# Side-chain edits in a nanobody against a cyanobacterial protein

The target was a glyoxalase/bleomycin resistance protein/dioxygenase from Cyanophyceae, possibly a single domain of it.

Target sequence: MWLKAIDHIQVTSTPDLETAMLFFYGQALGLAEIPKPASLSAVGAWYQLGNTQVHIATETEIHNAQSRRHIAFEVENLETFRQHLQNLKVEIIPDRQPLANCDRFYLRDPAGNRIEILELKTDIRST

Starting nanobody, numbered sequentially along the chain: DVQLQASGGGSVQAGGSLRLSCVASQNLDDFNGFGWYRQVPGSQRERVALINKDGSALAGSVEGRFTISRDNAKNSIYLQMNNLKPEDSAVYYCRALNKGSYWGQGTQVTVSS

Folding the sequences together gives this model.
Amino acid sequence: MWLKAIDHIQVTSTPDLETAMLFFYGQALGLAEIPKPASLSAVGAWYQLGNTQVHIATETEIHNAQSRRHIAFEVENLETFRQHLQNLKVEIIPDRQPLANCDRFYLRDPAGNRIEILELKTDIRST
Amino acid sequence: DVQLQASGGGSVQAGGSLRLSCVASQNLDDFNGFGWYRQVPGSQRERVALINKDGSALAGSVEGRFTISRDNAKNSIYLQMNNLKPEDSAVYYCRALNKGSYWGQGTQVTVSS
């Protein structure tokens, strides 16, 4: 196999939404920020999640809100995380097409990037 | 035509405190957020704190020793720096964000052991 793993993913924002994006990924999602290489701009941020990184970058224009492109994050307890997000006033977008192997809902980050949040079902035997 | 003027730097012994100030030329509510950054020679700027429009704050990598705050009445953003270490010696810059990104002039902080 040629590919080994996803090393990182990048989502984008306009400069005016950068602060909101950093608060969203660092506090609402609770990702641990890691330093960017010293050769790169201090704009945006990098976060660690397991063996994968999430990178926040800026662009002059974005069209994220109209796109179905998304990252899917797995969580240990979907309802606990839903309540955490609701306490932070993050809008929850319900799943309209349920899957047998997981429960899920969707978010839009401040720059409109679509995010799927899912919990795998543990005792699914026949689906 | 946004102007940011940073001040309050200086020399202090390790373990000491400093308060940096950044005065904006217009109402702070015109911006989506503010930040403090620092730079040592030979490196890129490092973010040490951010504050959102609603006053919530996100600290950087300084182990909770620095606190950013804002005062809308004075058009000012502050950085309270406590328990300073020699590694905190740098030029500190304030930054304001809306459709553009605006930087203040730096203020030197020097921490001696």

Nothing was measured in the laboratory: all structures and binding effects are computed predictions.

1. The A57H mutant was predicted to bind worse than the starting design, which remained the running best. Ala57, in the nanobody's CDR2, had only grazed target Phe23 and Gln27. The mutant could not be docked reliably, so crowding by the larger histidine ring is only a possible explanation.

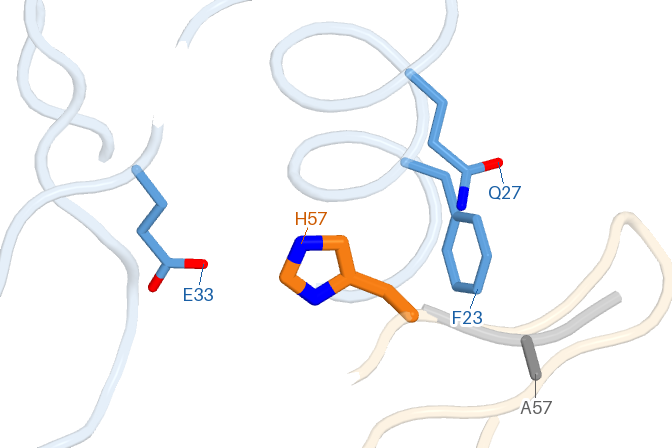
A57H laid onto the earlier design's pose near Phe23, Gln27 and Glu33, with the old side chain gray, the new one orange and target residues blue. Here and below, any dashes link polar atoms that lie close in one sampled model; some don't hold up in repeat predictions, and the text doesn't count them.

2. G33W, in CDR1, was also predicted to bind worse and was dropped. Gly33 had lain just within reach of target Thr19, and tryptophan left the binding orientation uncertain. Glycine takes little space and allows unusual backbone angles, and either property may have mattered.

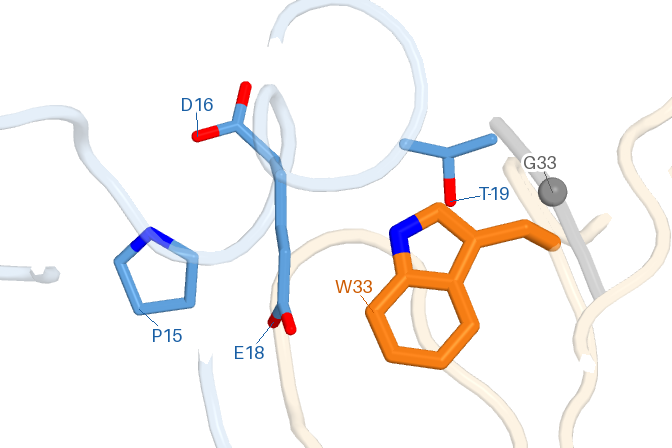
G33W with target Pro15, Asp16, Glu18 and Thr19.

3. N32H+K99I was predicted to bind worse and was set aside. Asn32 in CDR1 had hydrogen-bonded to the backbone of target Asp16, while Lys99 in CDR3 skimmed Pro15 and Asp16. Losing that bond could have been costly, but no dependable complex emerged, and the edits could not be judged separately.

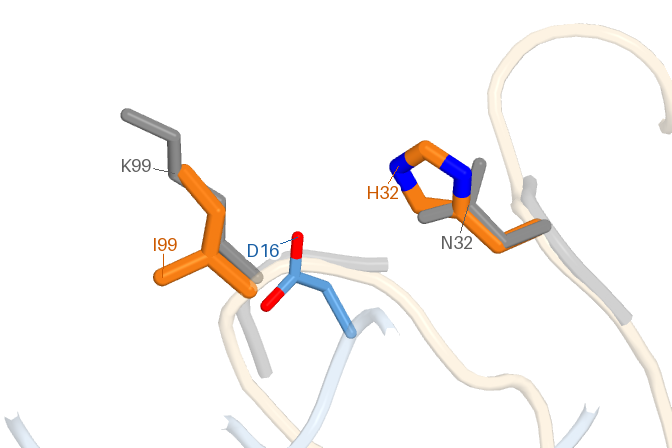
N32H+K99I beside target Asp16.

4. The G33N+N52H mutant was predicted to bind worse, leaving the running best unchanged. Asn52 in CDR2 had rested against target Thr19 and Phe23, with Gly33 also near Thr19. Both edits added bulk beside the same target helix, but without a trustworthy placement neither could be singled out.

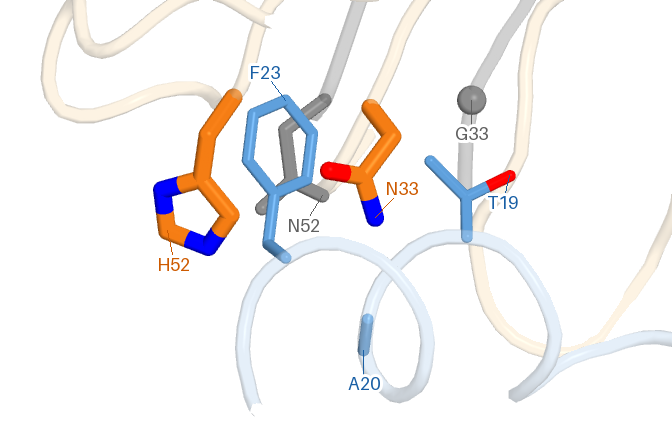
G33N+N52H with target Thr19, Ala20 and Phe23.

5. With L97K, in CDR3, the nanobody was again predicted to bind worse, and the edit was rejected. Leu97 had packed against target Glu18. Lysine might seem a natural partner for glutamate, yet its contacts could not be established. The fit of the branched, nonpolar leucine may have mattered more than an opposite charge.

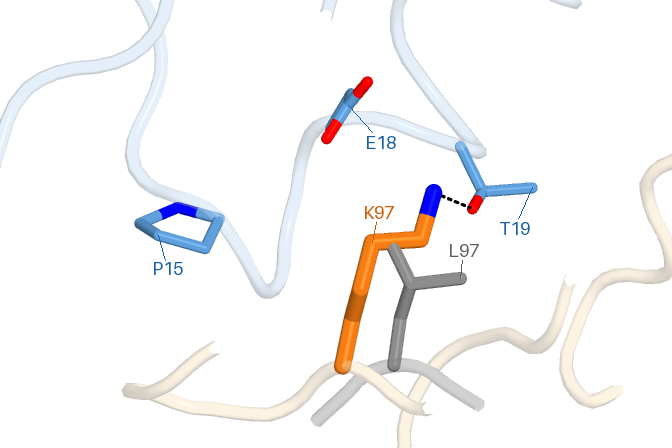
L97K with target Pro15, Glu18 and Thr19.

6. A57H+N98R was predicted to bind worse and was not kept. The backbone of Asn98 in CDR3 had hydrogen-bonded to that of target Asp16, and the mutant had no well-defined binding mode. Since A57H had been unfavorable alone, the effect of arginine remained unclear.

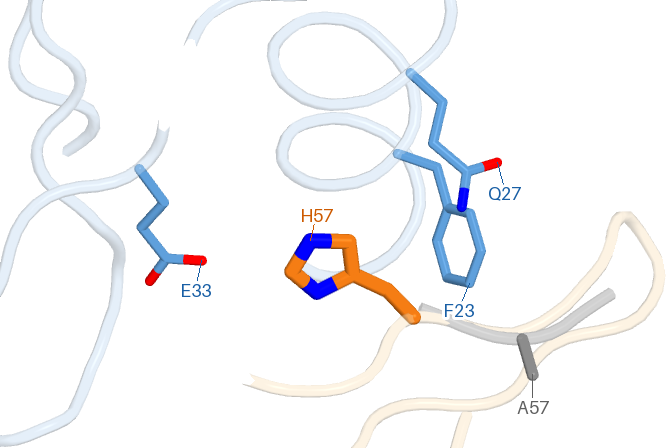
A57H from the double mutant, laid onto the earlier design's pose near target Phe23, Gln27 and Glu33.

7. The N98D mutant was predicted to bind far better and became the running best. In place of the backbone bond to target Asp16, the nanobody's Asp98 packed against Asp16 and Thr19. It also hydrogen-bonded to the backbone of Glu18 and Thr19 and to the Thr19 side chain. A carboxylate suits the exposed backbone NH groups near the start of a helix, and this probably outweighed repulsion from nearby Glu18.

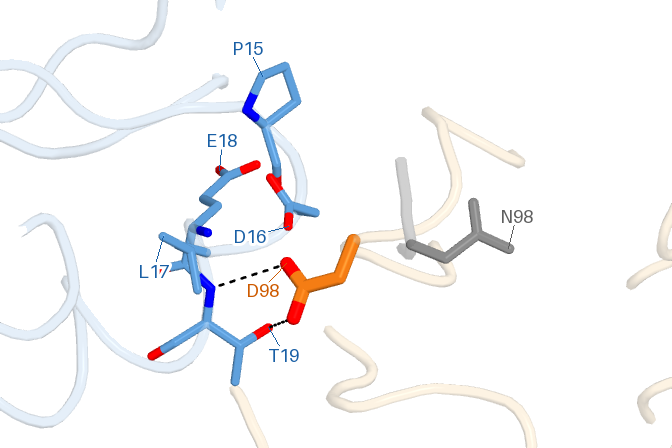
N98D with target Pro15, Asp16, Leu17, Glu18 and Thr19.

8. N52D+L97W was predicted to bind far worse than the new running best and was discarded. The nanobody's Asp52 lay against target Phe23 as asparagine had, and Trp97 kept the packing on Glu18 while adding a hydrogen bond. In the framework, Gln44 traded contacts with target Ala38 and Ser39 for Lys36 and Pro37, and Trp103 replaced Tyr37 against target Ala42. The bulky indole may have disturbed the fit, although this pair did not isolate it.

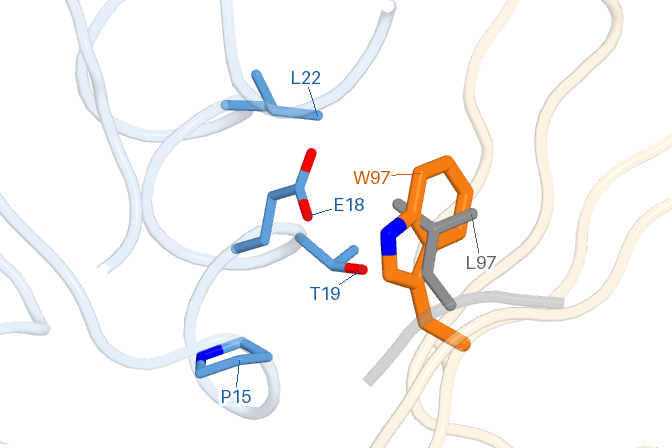
L97W from the double mutant, with target Pro15, Glu18, Thr19 and Leu22.

9. The CDR2 mutant G55R+A59L was predicted to bind better, and both edits joined N98D in the running best. Gly55 had made no lasting contact, whereas Arg55 lay against target Phe23. Leu59 lost alanine's faint contact with target Glu33. The nanobody's Leu50 gained packing on Thr19, and its Ala57 on Phe23 and Gln27, though some framework contacts lapsed. Fuller coverage of Phe23 plausibly helped, but the credit belonged to the pair.

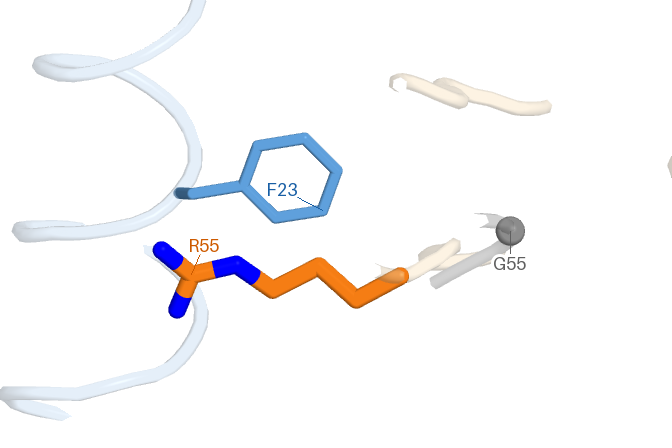
G55R from the double mutant, with target Phe23.

10. G33F was predicted to bind far worse and was abandoned. Replacing the nanobody's glycine near target Thr19 again gave no credible docking arrangement. Together with the tryptophan result, this suggested little tolerance for a large side chain here.

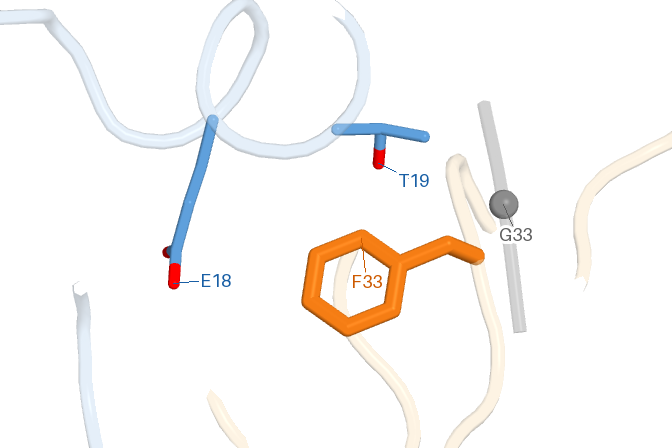
G33F with target Glu18 and Thr19.

11. The L50D+N52K mutant was predicted to bind far worse, so the running best stood. Leu50 in CDR2 had covered target Thr19, Leu22 and Phe23, and Asn52 had touched Phe23. Burying charges against this largely nonpolar patch would probably be costly, but the mutant's position was unresolved and the two effects were inseparable.

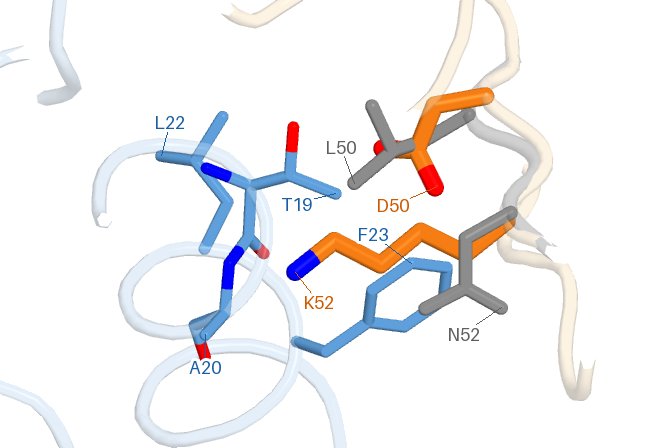
L50D+N52K laid onto the earlier design's pose near target Thr19, Ala20, Leu22 and Phe23.

12. L97Q was predicted to bind far worse and was not retained. The nanobody's Leu97 had packed on target Glu18 and Thr19. Glutamine still packed on Glu18 and hydrogen-bonded to both residues and the Pro15 backbone, while framework contacts rearranged and the nanobody's Ala57 left target Gln27. Polar groups give up bonds to water on burial, so the new bonds may not have repaid the loss of leucine's nonpolar fit.

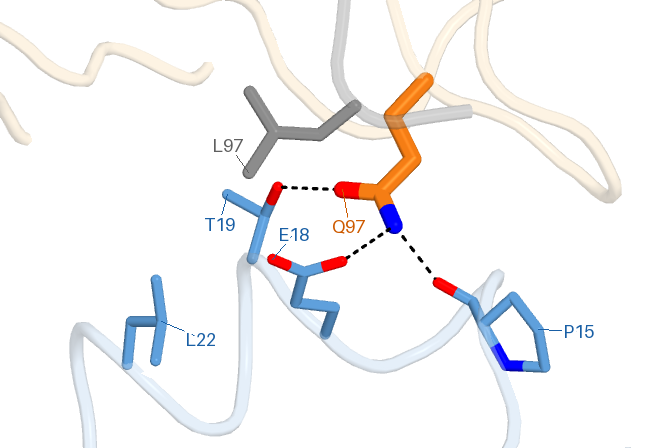
L97Q with target Pro15, Glu18, Thr19 and Leu22.

13. For R95Y, in CDR3, the prediction was likewise that the mutant would bind far worse, and arginine was kept. Arg95 had formed a salt bridge with target Glu18, whereas the uncharged tyrosine packed on target Ala42. Framework Arg45 and Arg47 gained backbone bonds to the target's Leu40 and Gly44, respectively, but these apparently could not replace the charge pair.

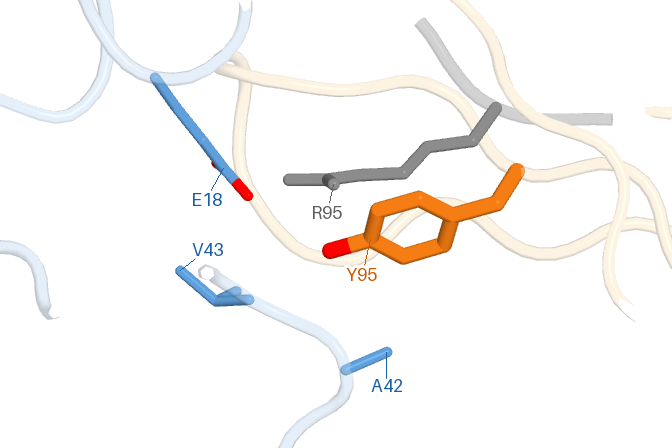
R95Y with target Glu18, Ala42 and Val43.

14. N52D alone was predicted to bind better and entered the running best. The nanobody's Asp52 packed on target Phe23 just as Asn52 had, so its own contacts did not explain the gain. Its Asp98 regained the packing on target Asp16 and hydrogen bonds to Thr19 seen in mutant 7, hinting at an indirect effect. The result also cast suspicion on L97W in mutant 8, though the background differed.

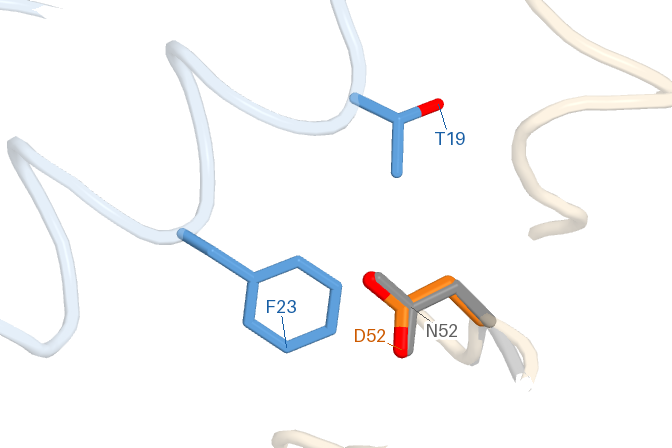
N52D with target Thr19 and Phe23.

15. The R95W mutant was predicted to bind far worse and was not carried forward. The salt bridge to target Glu18 disappeared, and the nanobody adopted a different orientation, with its Trp95 against target Thr19 and Phe23. As with tyrosine, aromatic packing seemed a poor substitute for the positive charge.

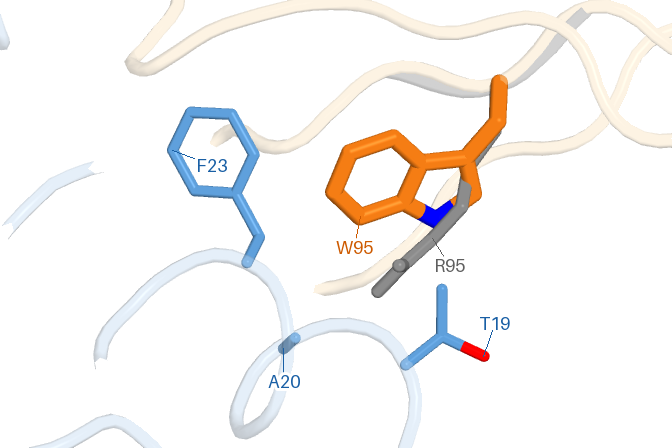
R95W near target Thr19, Ala20 and Phe23, with the old binder laid onto the new pose.

16. L50Q+R95N was predicted to bind far worse, and the running best was retained. The nanobody's Gln50 hydrogen-bonded to target Glu18 and Thr19 and packed on Thr19 and Leu22, but gave up leucine's contact with Phe23. Its Asn95 found no stable partner in place of the salt bridge. The nanobody shifted, and its Asn32 lost the bond to target Asp16. Either edit could have been responsible.

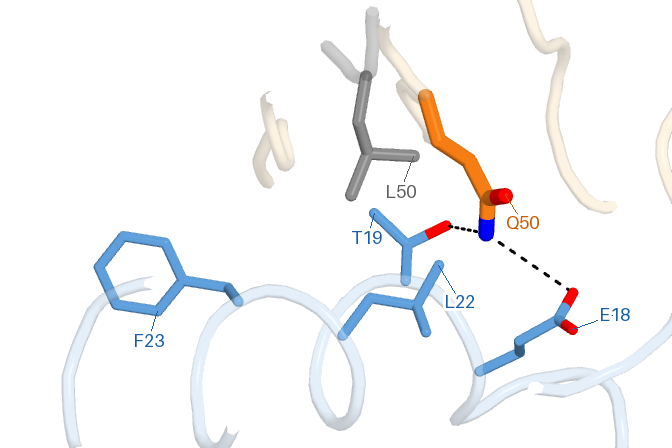
L50Q from the double mutant, with target Glu18, Thr19, Leu22 and Phe23.

The best design overall was mutant 14, carrying N52D+G55R+A59L+N98D. It had a confidently modelled interface and was predicted to bind far better than the starting nanobody.

Final sequence: DVQLQASGGGSVQAGGSLRLSCVASQNLDDFNGFGWYRQVPGSQRERVALIDKDRSALLGSVEGRFTISRDNAKNSIYLQMNNLKPEDSAVYYCRALDKGSYWGQGTQVTVSS

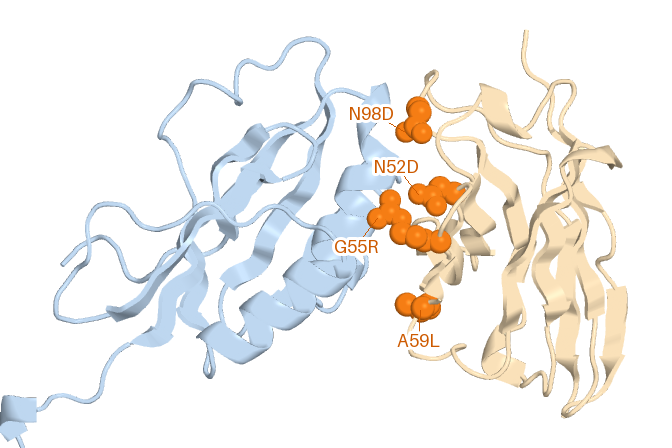
The whole final complex, with the target pale blue, the nanobody pale orange and side chains that differ from the start shown as orange spheres.

The predictions favored a binder that met the target's helical stretch from Asp16 to Gln27 with polar anchors and close packing. In CDR3, they favored aspartate at 98 to hydrogen-bond with target Thr19, arginine at 95 to pair with Glu18, and leucine at 97 to pack on both. In CDR2, Leu50 covered target Leu22 and Phe23, with Asp52, Arg55 and the small Ala57 also against Phe23, although Arg55 was introduced only together with Leu59.

Supporting contacts came from the nanobody's Asn32, bonded to the target Asp16 backbone, and Arg47, paired with target Glu33. Its framework residues Gln44 and Trp103 met the target loop spanning Ala38 to Ala42.

The predictions argued against large side chains at nanobody position 33, histidine at 57, replacing Leu97 with lysine or glutamine, and giving up the charge at 95. Polar replacements for Leu50 and tryptophan at 97 were also disfavored, though only in double mutants. Extra hydrogen bonds did not reliably improve predicted binding when they displaced a well-fitting nonpolar side chain.